The binder covers a largely helical surface of its target, where leucine, valine and alanine side chains lie among charged residues. The target is an addiction module antidote protein from Elstera, possibly a single domain of it, and the binder is a 116-residue nanobody, numbered sequentially rather than by an antibody scheme.

Target sequence: MTAPYDPADYLTTPGRIQALLEVSFEEEDAETNGYLVVGALNAIVRKRGVAEVAAAAGLNPTGLYKMLSPGRQPSIATVLRVMRALGYRLAPIRLGEAEDGAEHSQSDNDG

Starting binder: EVKLVESGGGLVQPGGSLRLSCAASGSTLGLFAIGWYRQTPGKQRDLVADILKNGRIYYGDSVKGRFTISRDNTKNTVYLQMNSLKPEDTAVYYCYGLTFDLRSYWGQGTQVTVSS

Every structure and change in binding described here is a computational prediction, and none is a measurement. Each variant is built on, and compared with, the best design so far, called the incumbent. Edits are always in the binder.

What do F32L and F100L together do to predicted affinity? F32, in CDR1, rests on target A19, L20 and V23, and F100, in CDR3, on target V23, S24 and L36. They reduce it. The binder shifts, position 32 loses target A19, and position 100 trades target S24 and L36 for E27. Leucine probably covers this patch less fully than a ring at one or both positions.

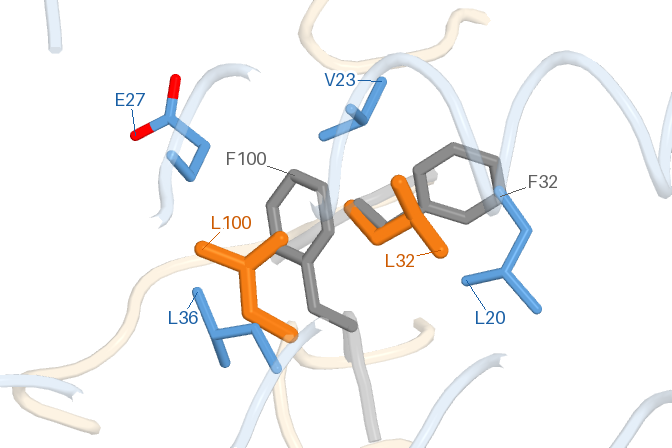
F100L and F32L near target L20, V23, E27 and L36, with the old binder laid onto the new pose, old side chains gray, new ones orange and target residues blue. Each close-up shows one of several predicted models, with close polar atoms joined by dashes; the discussion ignores those that don't recur across predictions.

Would F32S, F100T and D101E compromise the binder's predicted hold? They replace the same two rings and a CDR3 aspartate lying against target G39. Yes, severely. No reliable pose emerges. Losing so much nonpolar surface is a plausible cause, though the edits cannot be separated.

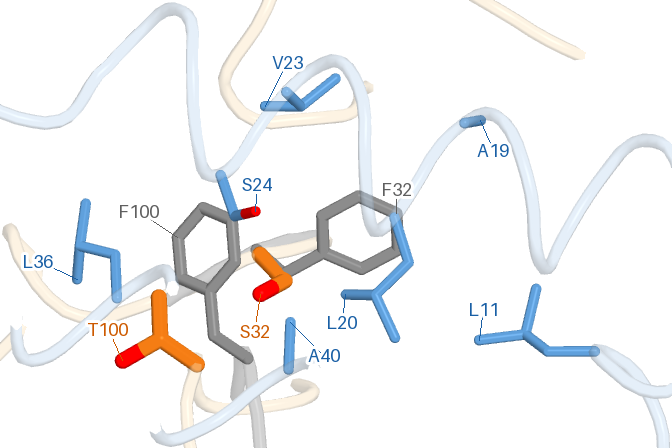
F100T and F32S near target L20, V23 and L36, with the variant laid onto the earlier design's pose.

Does D101G, removing the side chain beside target G39, give the target a stronger partner? No, a computationally equivalent one, so the incumbent stays. The glycine only grazes target G39 and A43, suggesting that the aspartate contributes little.

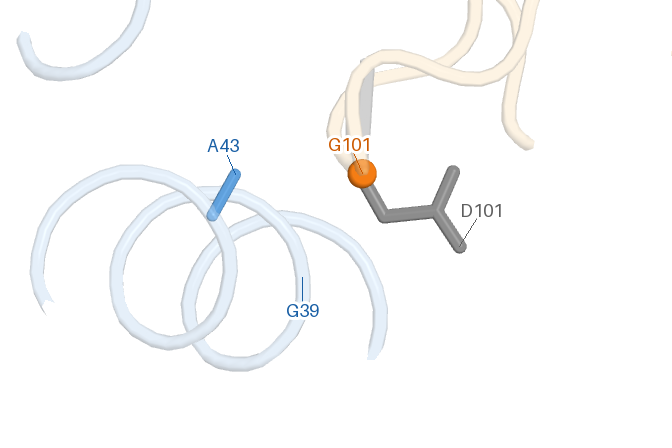
D101G beside target G39 and A43.

Do Y59K and S104R make the modelled association less stable? Y59, in CDR2, only brushes target G111, and S104, in CDR3, target D6. Yes, it becomes less stable. K59 finds no lasting contact, and R104 skims target D6, P7 and A8 without forming a salt bridge. These faint contacts do not explain the decline.

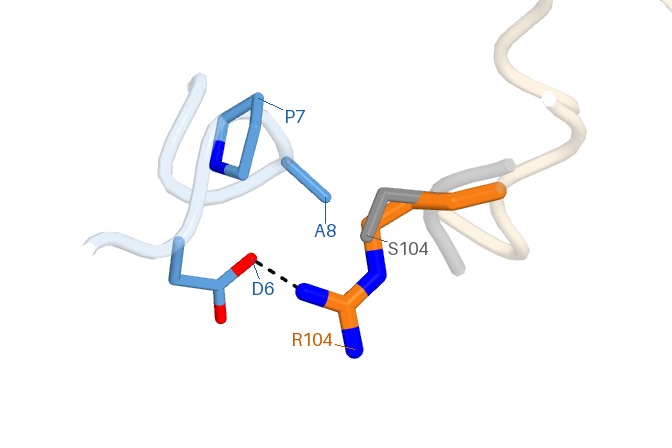
S104R beside target D6, P7 and A8.

Would a variant with G30L, Y58S and F100V be preferred over the incumbent? G30, in CDR1, grazes target L36, Y58, in CDR2, lies on target G111, and F100 sits on the nonpolar patch. No, the incumbent is predicted to bind better. L30 reaches target E27, S58 brushes target R16, and V100 keeps the ring's partners while adding target L20. However, the pose moves, and binder K53 and N54 lose target E27 and V23 respectively, which may outweigh the gains.

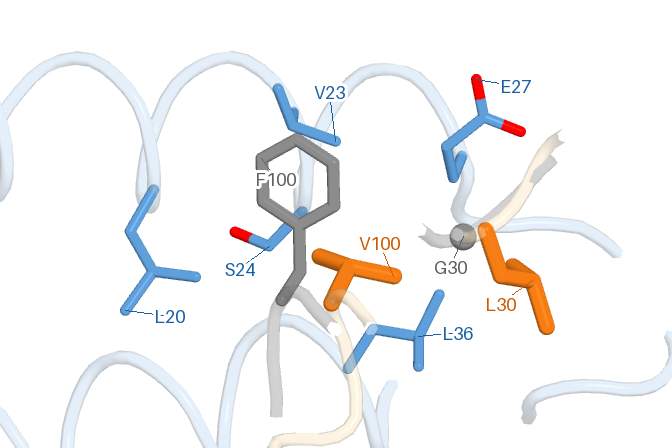
F100V and G30L near target L20, V23, E27 and L36, with the old binder laid onto the new pose.

How does predicted affinity respond to D50N, F100W and D101E? D50, in CDR2, forms a salt bridge with target R16, while F100 and D101 meet the patch and target G39. It falls sharply. W100 extends to target E27, but the binder shifts and neither N50 nor E101 keeps steady contact. The lost charge pair or either bulkier CDR3 residue could be responsible.

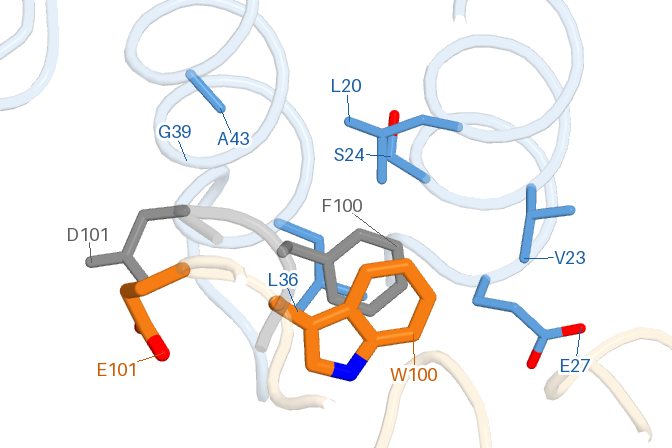
F100W and D101E near target V23, S24, E27, L36 and G39.

Are L29K, Y58W and L102M likely to loosen the hold? L29, in CDR1, touches target T32, Y58 touches target G111, and L102, in CDR3, lies against target L11, L20 and A43. No, the hold is expected to tighten, and all three edits enter the incumbent. K29 makes salt bridges with target D29 and E31, W58 leans on target R16, and M102 adds target Y10 to the leucine's contacts. A positive charge beside acids and a flexible nonpolar chain both make chemical sense, but no single edit can be credited.

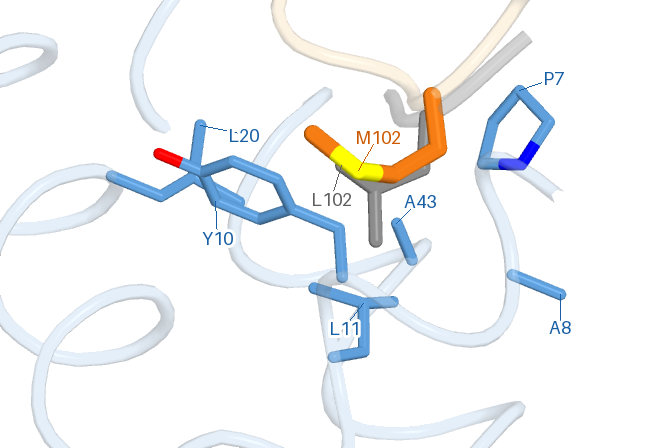
L102M among target Y10, L11, L20 and A43.

Do K29S, K53S and W58R make a stronger partner than this new incumbent? K29 holds those salt bridges, K53, in CDR2, lies against target E27, and W58 against target R16. No, the prediction is a weaker one. S53 still touches target E27, but S29 has no salt bridges, and R58, although resting on target Y10, brings positive charge close to target R16. Lost attraction and added repulsion probably both count.

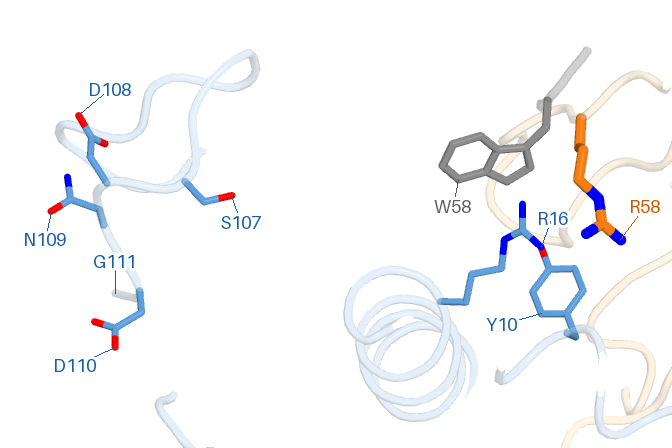
W58R near target Y10 and R16.

Does F32Y destabilize the complex? In this incumbent, F32 contacts target Y10, A19, L20 and V23. No, computed stability is about the same, and F32 stays. Tyrosine keeps all these partners and adds a hydrogen bond to the backbone of target L20. The cost of taking its hydroxyl out of water may cancel that gain.

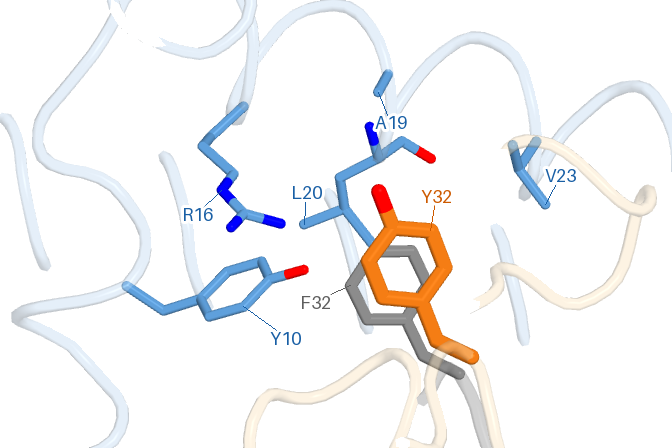
F32Y among target Y10, A19, L20 and V23.

Would W58N with S104D be preferred for engaging the target? W58 rests on target R16, and S104 now rests on target P7. Yes, this variant is predicted to bind better and becomes the incumbent. N58 has no lasting contact, D104 stays on target P7, and binder F100 gains target L20. The tryptophan appears dispensable, and better seating of CDR3 might help, but the contacts offer no clear explanation.

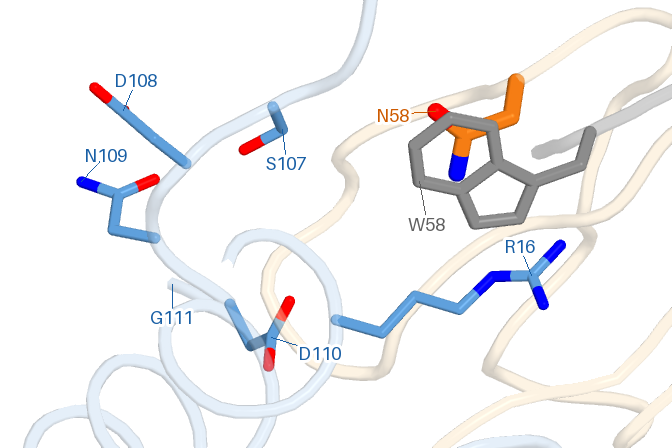
W58N near target R16 and the stretch from S107 to G111.

What happens to modelled affinity with G30S, R56Y and F100Y? G30 grazes target L36, R56, in CDR2, forms a salt bridge with target E22, and F100 covers target L20, V23, S24 and L36. It drops. S30 and Y100 keep the same neighbours, while Y56 exchanges the salt bridge for a hydrogen bond to target Q106. Binder N54 also loses its hydrogen bond to target E26, so weakened polar contacts in CDR2 are a likely cause.

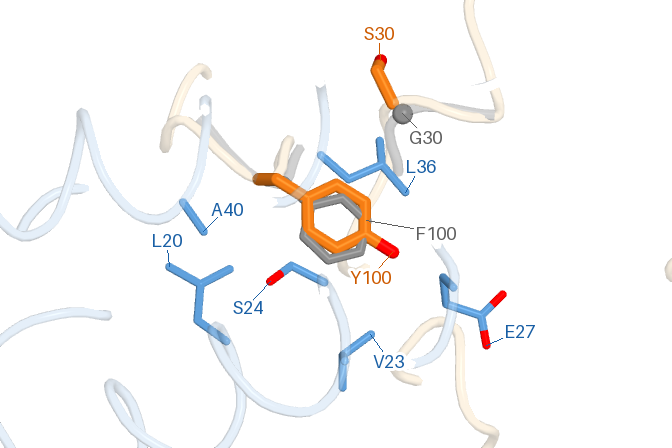
F100Y and G30S near target L20, V23, S24 and L36.

Would N54G, F100G and D101E weaken the grip? N54, in CDR2, lies against target V23, E26 and E27 and hydrogen-bonds to that E26, while F100 covers the patch and D101 meets target G39. Yes, the predicted grip is far weaker. Both glycines make only glancing contact, E101 moves onto target L36, and the shifted binder loses the salt bridge from K29 to target E31. Stripping two well-engaged side chains probably leaves too little to seat it.

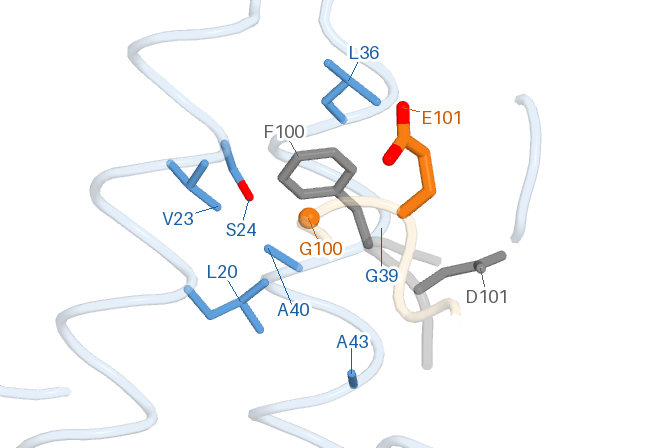
F100G and D101E near target L20, V23, L36 and G39.

Is the binder a stronger partner with G30A and L98I? G30 skims target L36, and L98, in CDR3, rests on target Y10. No, it is modelled as equivalent, and neither edit is kept. Both new residues make the same contacts as before, as suits such conservative changes.

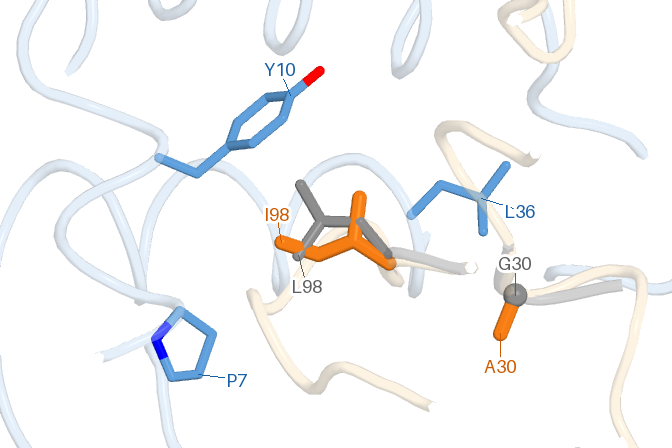
L98I and G30A near target P7, Y10 and L36.

Do I51L and N54Y lower the stability of the association? I51, in CDR2, has no steady target contact, whereas N54 fits against target V23, E26 and E27. Yes, predicted stability falls greatly, and the binder cannot be placed reliably. Tyrosine may be too large for the asparagine's site, though I51L could also disturb the loop from within.

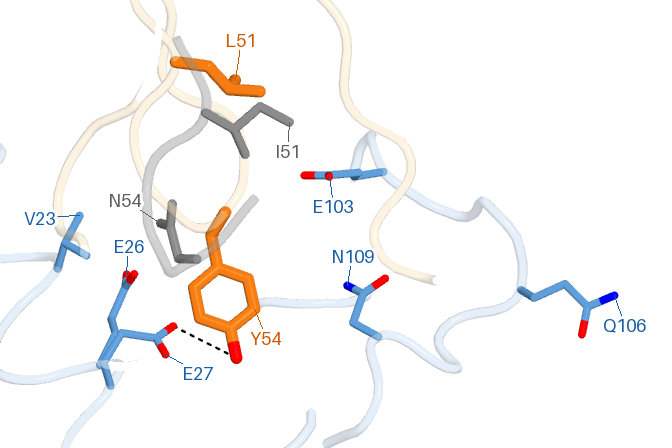
N54Y and I51L near target V23, E26 and E27.

Would I57T with F100H be favored over the incumbent? I57, in CDR2, makes no lasting target contact, and F100 covers target L20, V23, S24 and L36. No, the incumbent is expected to bind better. T57 also stays clear of the target, while H100 gains a hydrogen bond to target S24 but loses target L20. A polar ring probably suits this oily patch less well, although an indirect effect of I57T remains possible.

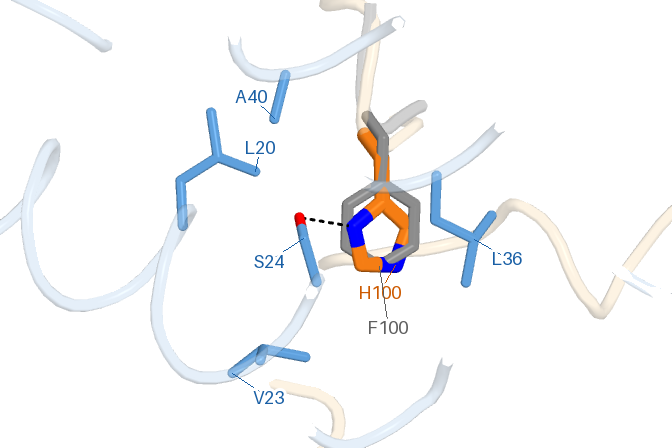
F100H near target L20, V23, S24 and L36.

What does A33L do to predicted affinity? A33, in CDR1, has no consistent contact with the target. It raises it, and the edit joins the incumbent. L33 reaches target Y10, and binder framework residue K75 gains a salt bridge with target E27. As the only edit, A33L earns the credit, probably by filling space beside the tyrosine ring.

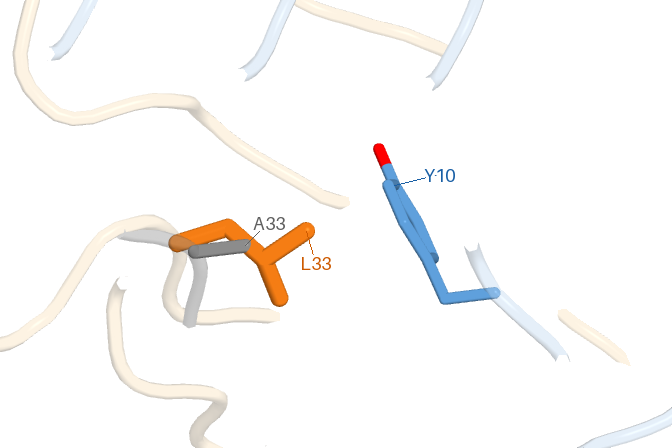
A33L beside target Y10.

Would G30A alone, at the glycine that brushes target L36, compromise the hold? Probably not, as the computed hold is about the same, and G30 stays. Alanine likewise only brushes target L36. The salt bridge from binder K75 disappears, suggesting that it matters little.

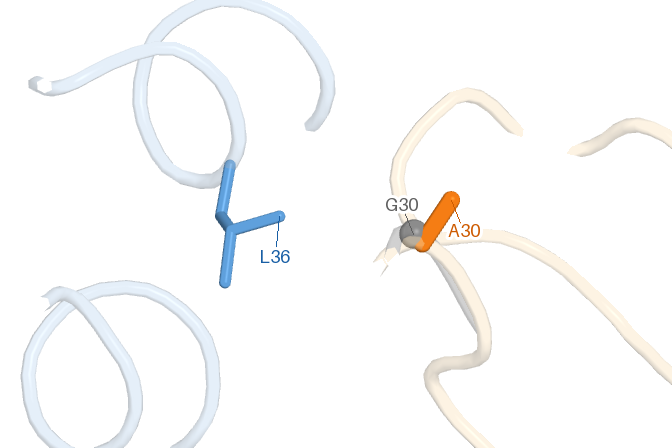
G30A beside target L36.

Do G30D and F100Y give the target a stronger partner? G30 again lies at the edge of target L36, and F100 on target L20, V23, S24 and L36. No, the prediction is an equivalent one, and the incumbent stands. D30 makes no steady contact, while Y100 keeps all the ring's partners. Tyrosine thus seems tolerated, which points toward R56Y in the earlier decline with G30S and F100Y.

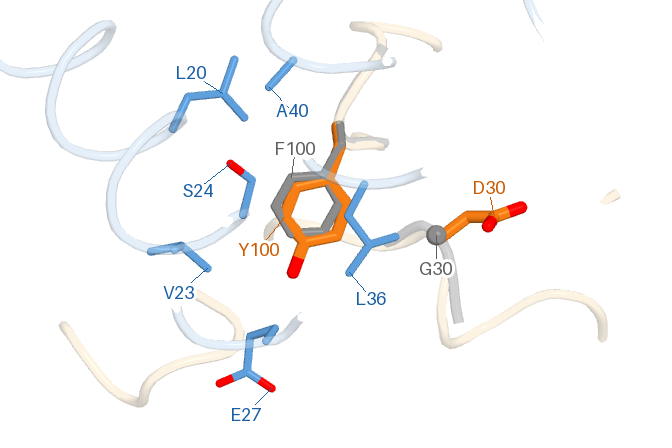
F100Y and G30D near target L20, V23, S24 and L36.

The best design overall is the A33L variant, which differs from the start by L29K, A33L, Y58N, L102M and S104D. It is predicted to bind far better than the starting binder, and its interface is modelled with confidence.

Final binder: EVKLVESGGGLVQPGGSLRLSCAASGSTKGLFLIGWYRQTPGKQRDLVADILKNGRINYGDSVKGRFTISRDNTKNTVYLQMNSLKPEDTAVYYCYGLTFDMRDYWGQGTQVTVSS

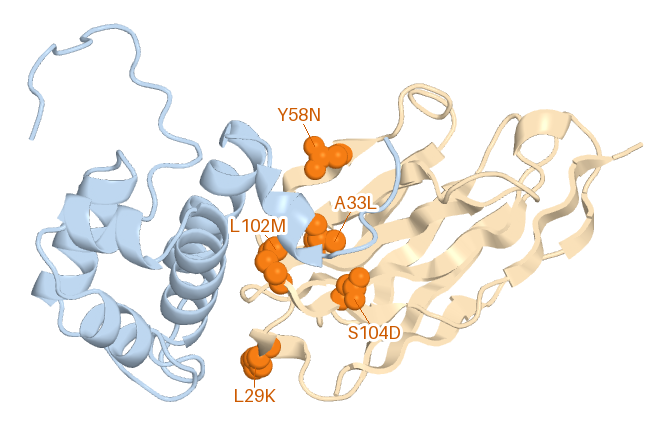
The whole final complex, with the target pale blue, the binder pale orange and side chains that differ from the start as orange spheres.

For this target, the predictions favor a nonpolar centre. Binder positions 32 and 100 suit phenylalanine, with tyrosine tolerated, covering target A19, L20, V23 and L36 between them. Target Y10 gathers nonpolar side chains from binder L33, L98 and M102, with the methionine also reaching target L11, L20 and A43. Leucine at 33 is the one gain traced to a single edit.

Around that centre, the predictions favor binder K29 facing target E31, N54 hydrogen-bonding to target E26, and keeping R56, although it has no salt bridge in the final model. N58 and D104 are favored as a pair, for unclear reasons, and small changes at binder positions 30 and 98 make little difference.

The predictions discourage small or polar replacements for the two rings, tryptophan at binder position 100, glycine or tyrosine at 54, and positive charge near target R16. Glycine is tolerated at binder position 101, whereas glutamate appears there only in variants predicted to be far weaker. All these warnings come from combined edits, so the blame on any one residue remains an inference.